A nanobody against 6-carboxy-5,6,7,8-tetrahydropterin synthase

An arginine sat in a surface loop of our target, bacterial 6-carboxy-5,6,7,8-tetrahydropterin synthase, with aspartates nearby and a partly nonpolar, partly helical patch alongside. That was the site our nanobody faced. Every structure and outcome here came from computational prediction, and none was measured.

The target sequence: MRIYKEFKFDAAHRLTQVDEGHKCGNLHGHTFVLEVHLEGDVDPSRGWILDFNVLCDAVNPIMDQLDHSVLNDMEGIGNPTSENLSVWFWDKLKPQLPQLAQIVIKESPTSGCIYCGD

The starting nanobody: QVKLEESGGGLVQAGGSLRLSCAASGSISNIYIVGWFRQAPGKEREFVADIYTIHGGTYYADSVKGRFTIYRDNYKNTVYLQMNSLKPEDTAVYYCNALDTIKTRNYWGQGTQVTVSS

Numbering runs sequentially along each chain, without an antibody scheme. The arginine was target R46, and around it lay nanobody F37 from the framework, D50 from CDR2, and N97 and N106 from CDR3. All substitutions were in the nanobody, and each variant was built on the current lead, initially the starting design.

Variant 1. Y32R replaced a CDR1 tyrosine resting on target P98, and Y59R a CDR2 tyrosine that lay against target V54 and hydrogen-bonded to D57. Introduced into the current lead, they produced a large loss in predicted binding. No reliable pose emerged. Flexible, charged arginines may have been poor stand-ins for rings on nonpolar surfaces.

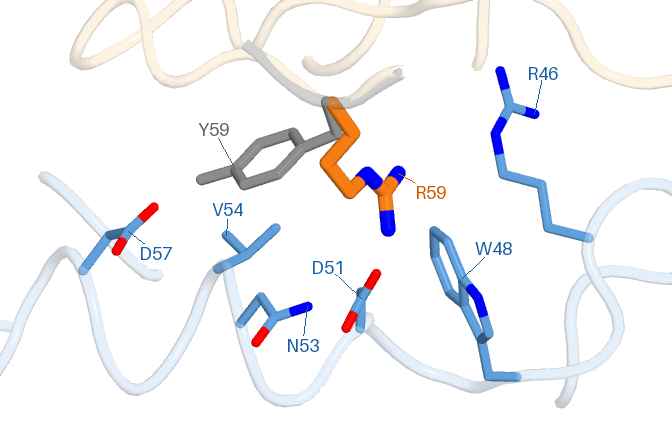
Y59R overlaid on the earlier pose near target V54 and D57, with the old side chain gray, the new one orange and target residues blue. In every panel, a dashed line is a polar contact in that particular model; the discussion ignores those that don't recur across predictions.

Variant 2. In CDR3, L99H changed a leucine against target D43, and T101V a threonine grazing target Q99. Against the current lead, predicted binding was stronger. H99 stayed on D43, and V101 settled against P98 and Q99, although nanobody I54 lost contact with P98 and T104 with D43. Histidine plausibly suited the acidic neighbor and valine the proline ring, but their contributions could not be separated. Both were carried forward.

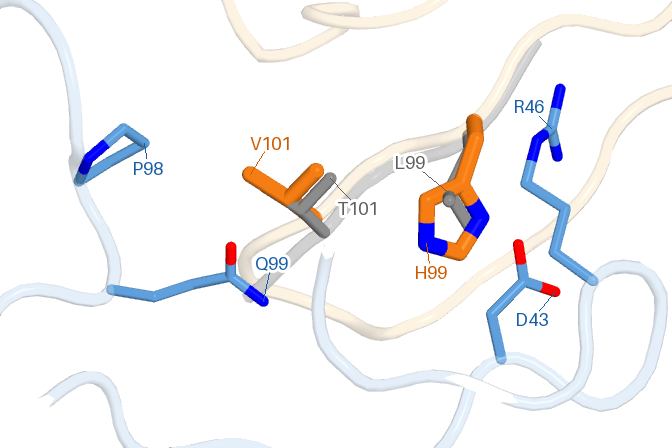
L99H and T101V with target D43, P98 and Q99.

Variant 3. N106Q lengthened a CDR3 asparagine that hydrogen-bonded to target D43, S45 and R46. This seemed to diminish modelled affinity sharply, and the complex could no longer be placed with confidence. Glutamine offers the same amide one carbon farther out, so those bonds probably depended on exact reach.

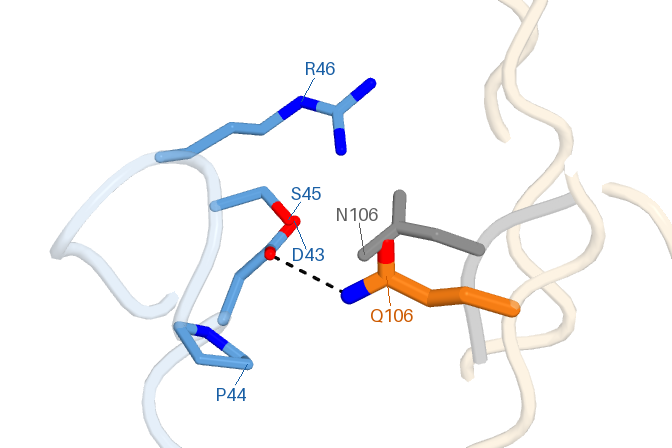
N106Q beside target D43, S45 and R46.

Variant 4. Y59W enlarged the tyrosine touching target N53, V54 and D57, while N106G stripped away the amide bonded to the arginine's loop. Together they cost a great deal of predicted binding and left the pose uncertain. Tryptophan lacks the hydroxyl and glycine has no side chain, so hydrogen bonds may have gone at both sites.

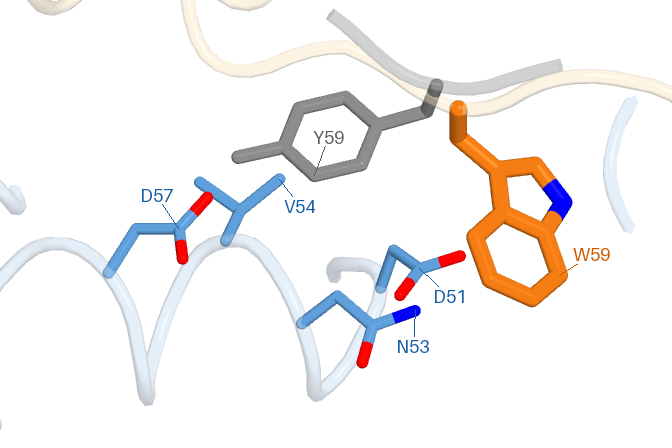
Y59W near target N53, V54 and D57.

Variant 5. Y52M replaced a CDR2 tyrosine that contacted target V54 and hydrogen-bonded to the Q96 backbone; N97E replaced an asparagine bonded to target R46. Compared with the current lead, computed binding was far weaker, with no dependable pose. Glutamate might seem a natural partner for arginine, but it could have been repelled by nanobody D50, and methionine gave up the ring and hydroxyl.

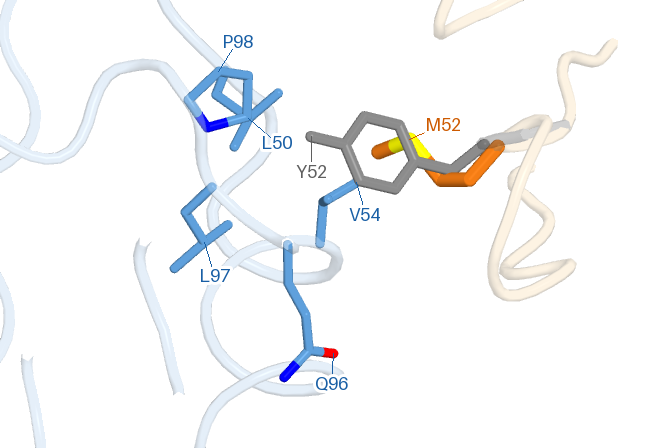
Y52M overlaid on the earlier pose, with target L50, V54 and Q96.

Variant 6. N30D altered a CDR1 residue with no lasting target contact, and H55L a CDR2 histidine that only brushed target V54 and Q96. The pair seemed to enhance predicted affinity. D30 still made no steady contact, while L55 lay against target A58 and Q96. Nonpolar packing on the helical patch was the likelier explanation, though it was not tested alone. Both joined the current lead.

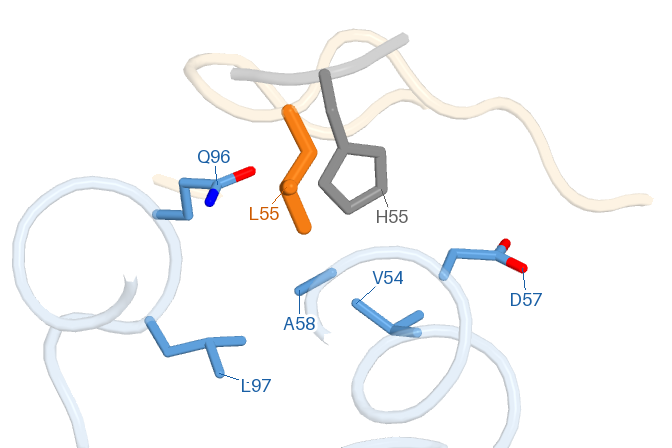
H55L among target V54, A58 and Q96.

Variant 7. D50L removed the salt bridge to target R46, and Y59A the ring and hydroxyl serving target V54 and D57. In the current lead, they produced a steep drop in predicted binding. The pose was unresolved, perhaps because neither leucine nor alanine could replace the polar interaction it displaced.

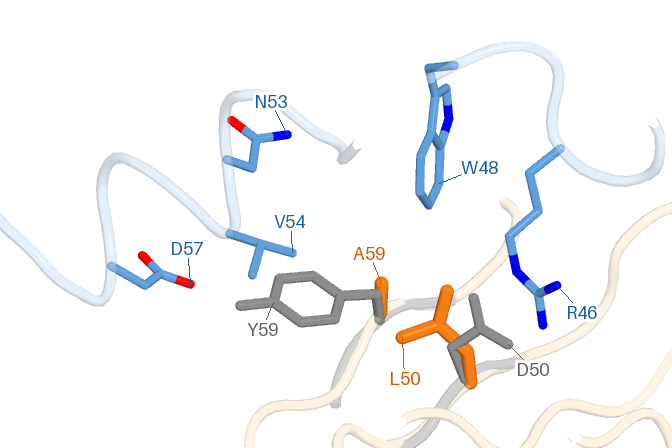
D50L and Y59A overlaid on the earlier pose, with target R46, V54 and D57.

Variant 8. I102Y and T104F put aromatic rings into CDR3, where isoleucine had touched target P98 and threonine target D41. Beside the current lead, this variant was predicted to be much weaker. It had no convincing pose; the added bulk may have disturbed how CDR3 lay on the target.

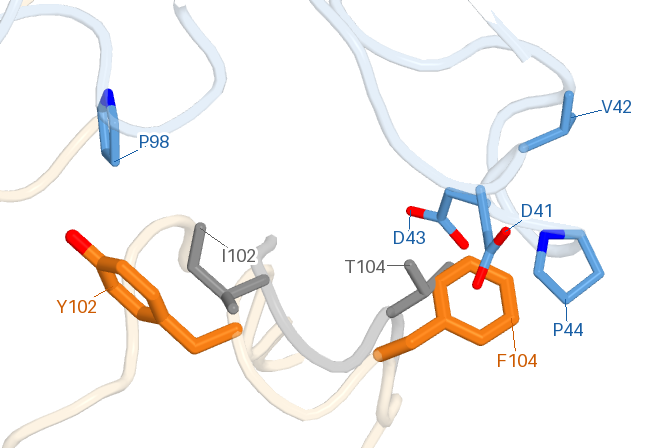
I102Y and T104F near target D41, D43 and P98.

Variant 9. D50S shortened and neutralized the partner of target R46, and V101P replaced the valine on target Q99. These seemed to reduce modelled affinity severely, leaving no trustworthy pose. Serine cannot form a salt bridge, and proline may also have distorted the CDR3 backbone.

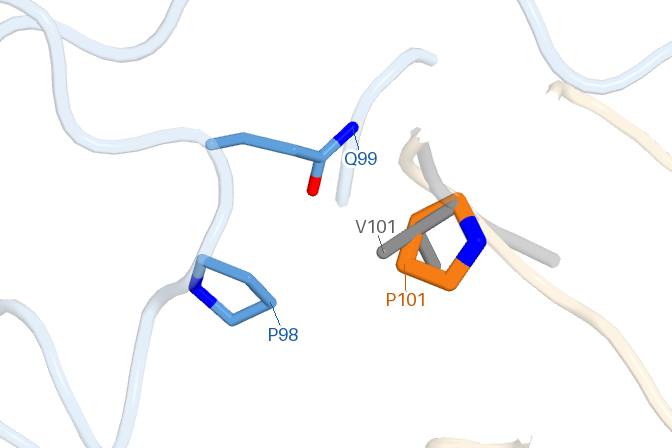
V101P beside target P98 and Q99.

Variant 10. I33K changed a CDR1 isoleucine at the fringe of target R46, and Y52R the tyrosine then resting on target L50 and V54. Their introduction brought a large predicted loss of binding and an uncertain placement. Positive charge was probably unwelcome next to an arginine, on a nonpolar patch, or both.

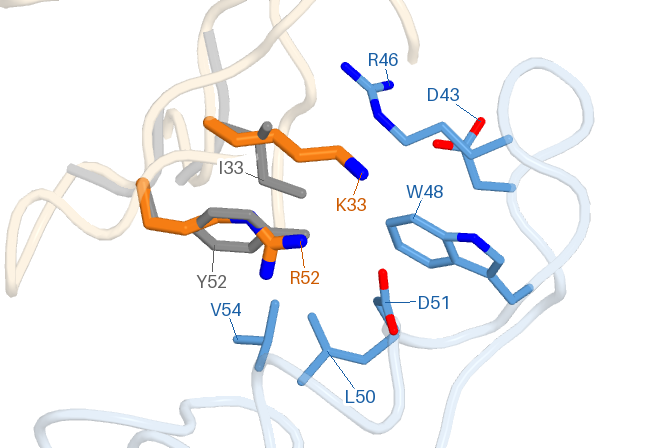
I33K and Y52R overlaid on the earlier pose, with target R46, L50 and V54.

Variant 11. D50E lengthened the acid paired with target R46, while N106Y replaced the amide bonded to target D43, S45 and R46. Relative to the current lead, expected binding was far weaker, without a credible pose. Since even glutamine had been poorly tolerated at 106, tyrosine could account for this, leaving the effect of D50E unknown.

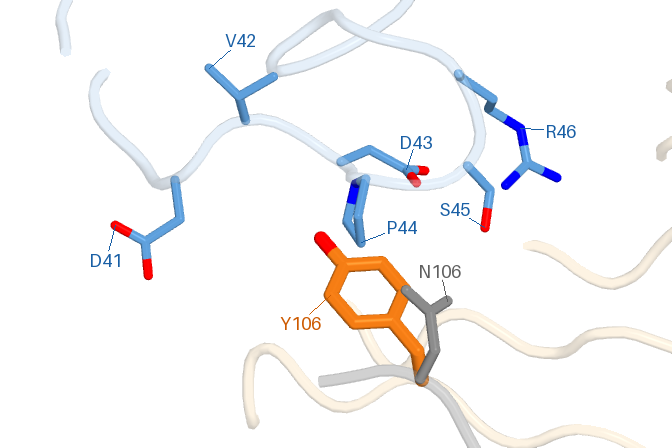
N106Y alongside target D43, S45 and R46.

Variant 12. I33R replaced the isoleucine skimming target R46, and H99N the histidine against target D43. They seemed to lower predicted affinity greatly, and no clear pose remained. As with lysine, a positive charge at 33 may have repelled R46; the smaller asparagine may also have covered D43 less well.

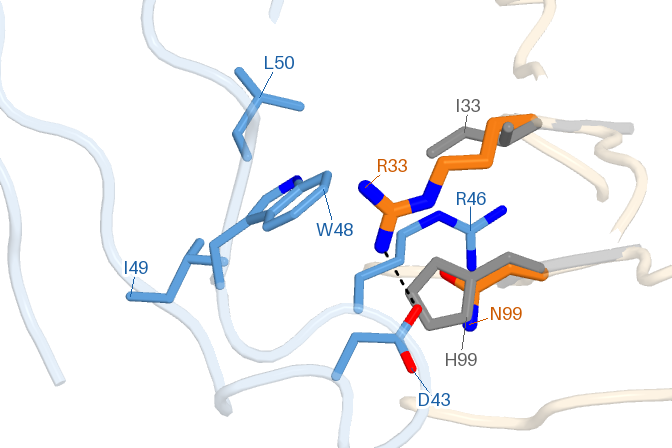
I33R and H99N near target D43 and R46.

Variant 13. D50W and N97E changed both the salt bridge and a hydrogen bond to target R46. Placed in the current lead, they caused a heavy loss of computed binding, with no reliable pose. Moving the acid from 50 to 97 apparently did not compensate, although tryptophan's bulk could have obscured any benefit.

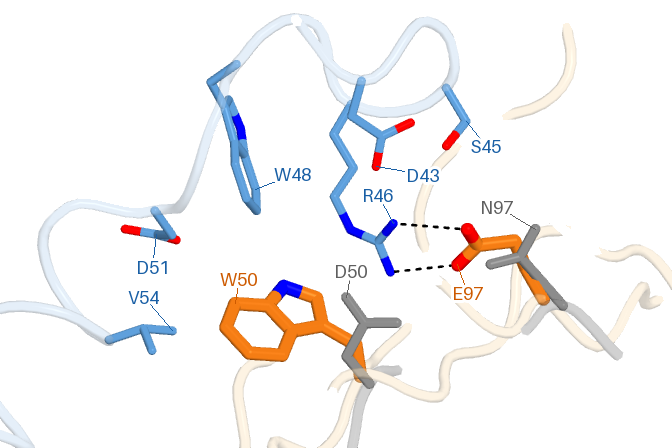
D50W and N97E around target R46 and D43.

Variant 14. I54D replaced a CDR2 isoleucine in light contact with target P95 and Q96, and T104Y the threonine on target D41. Versus the current lead, the prediction was much weaker binding. With the pose undetermined, contacts offered no explanation, though a charge beside proline or extra bulk at 104 could have contributed.

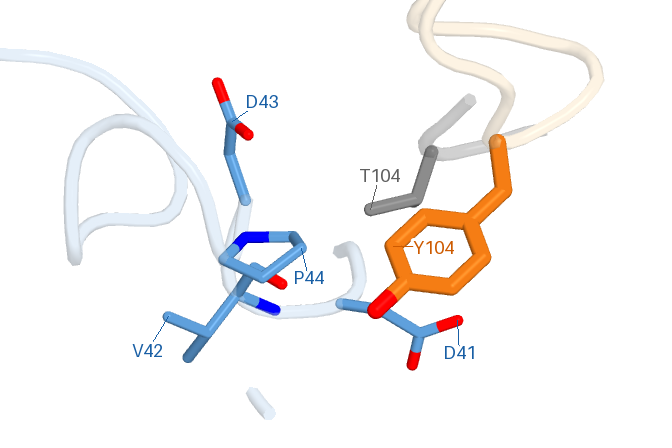
T104Y overlaid on the earlier pose, near target D41 and D43.

Variant 15. Y52R and L55D put charges where tyrosine had covered target L50 and V54, and leucine target A58 and Q96. This seemed to diminish predicted affinity drastically. No firm pose was found, consistent with the cost of burying charges against largely nonpolar surface.

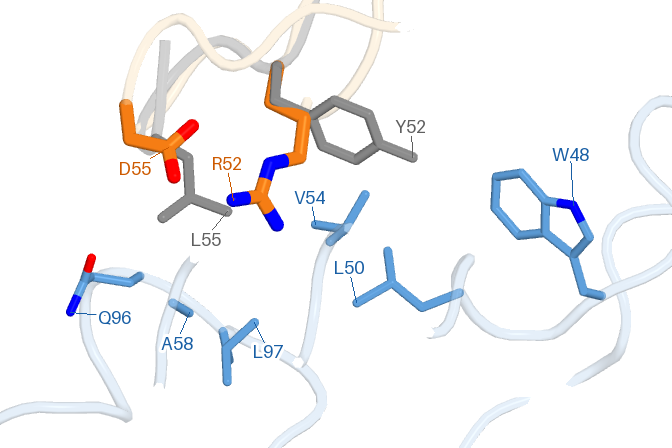
Y52R and L55D overlaid on the earlier pose, with target L50, V54, A58 and Q96.

Variant 16. Y52F removed only the hydroxyl from the ring on target L50 and V54, while N97I removed the amide bonded to target R46. Added to the current lead, they produced a large fall in modelled binding and an ill-defined pose. Isoleucine's inability to hydrogen-bond was a plausible cause, but the hydroxyl may have mattered too.

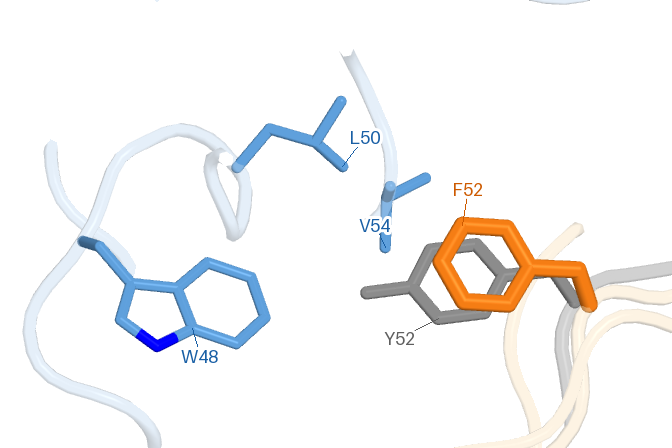
Y52F near target W48, L50 and V54.

Variant 17. G57L added a side chain at a CDR2 glycine with no steady target contact. Against the current lead, predicted binding was far stronger. Nanobody L57 packed against the target's D57, which also remained hydrogen-bonded to nanobody Y59. Leucine probably filled empty space along the helix and may have sheltered that bond from water. The gain belonged to this single substitution, and it was carried forward.

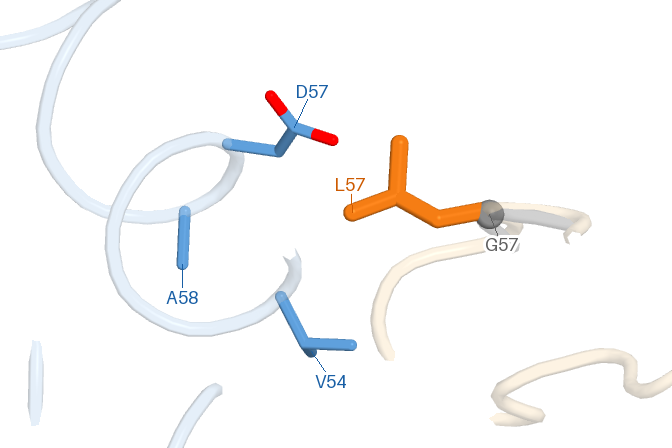
G57L beside target V54, D57 and A58.

Variant 18. Y59D replaced the tyrosine on target V54 and D57, and V101F enlarged the valine on target P98 and Q99. They seemed to weaken modelled affinity profoundly, leaving no secure pose. Aspartate would probably have repelled D57, and phenylalanine may have been too large.

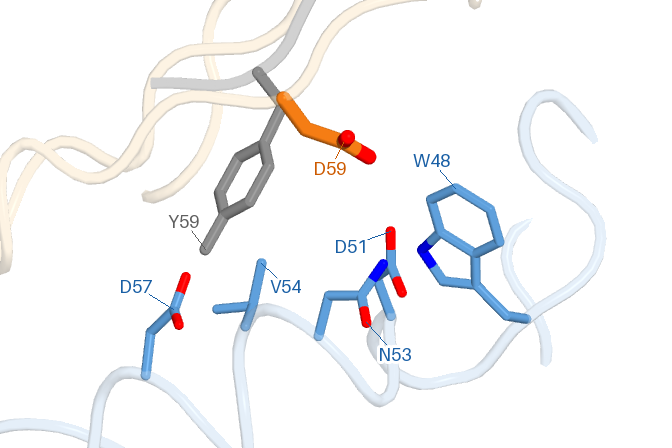
Y59D near target V54 and D57.

Variant 19. Y59V shortened that same tyrosine, and T104Y enlarged the threonine touching target D41. In the current lead, they produced a large loss in predicted binding. Y104 lay against target G40 and D41, so a ring could fit there, but V59 only grazed target D51 and V54 and made no bond to D57. That suggested position 59 as the main cause.

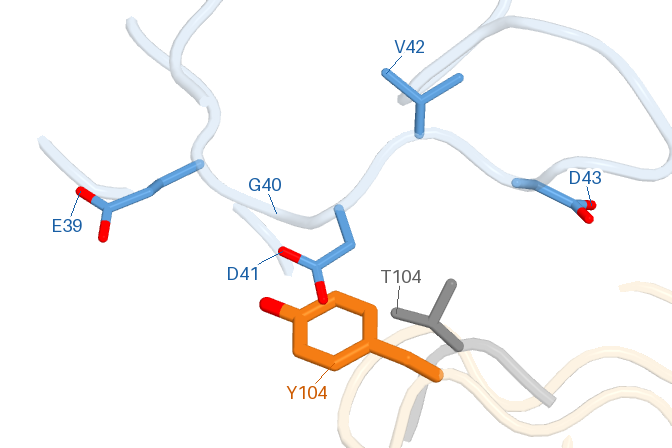
T104Y with target G40, D41 and D43.

The best design overall was variant 17, carrying N30D, H55L, G57L, L99H and T101V. Its interface was modelled with confidence, and its predicted binding far exceeded that of the starting nanobody.

The final sequence: QVKLEESGGGLVQAGGSLRLSCAASGSISDIYIVGWFRQAPGKEREFVADIYTILGLTYYADSVKGRFTIYRDNYKNTVYLQMNSLKPEDTAVYYCNAHDVIKTRNYWGQGTQVTVSS

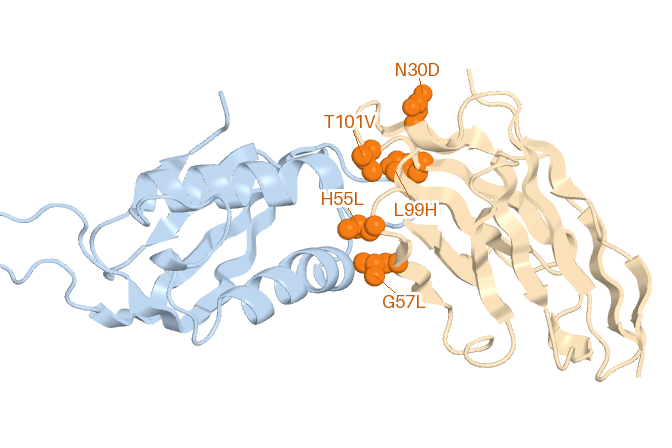
The final complex, with the target pale blue, the nanobody pale orange and side chains differing from the start as orange spheres.

So what did this target want? The predictions favored a precise polar fit around its arginine loop: nanobody D50 for the salt bridge to R46, N97 for a hydrogen bond, F37 for packing, and N106 bonded to D43 and S45, with H99 and T104 against target D43 and D41. They favored tyrosines at nanobody 32, 52 and 59, covering target P98 and V54 and bonding to the Q96 backbone and D57. The predicted gains came largely where contact had been slight or absent, with aliphatic side chains: leucines at 55 and 57 on the helical patch, and valine at 101 joining I102 on target P98.

The predictions disfavored lengthening N106, replacing D50, N97 or the tyrosines, placing positive charge near R46, putting charges on the nonpolar patch, and adding rings to CDR3. Only N106Q and G57L were tested alone, so the other preferences rested on paired substitutions and were less certain.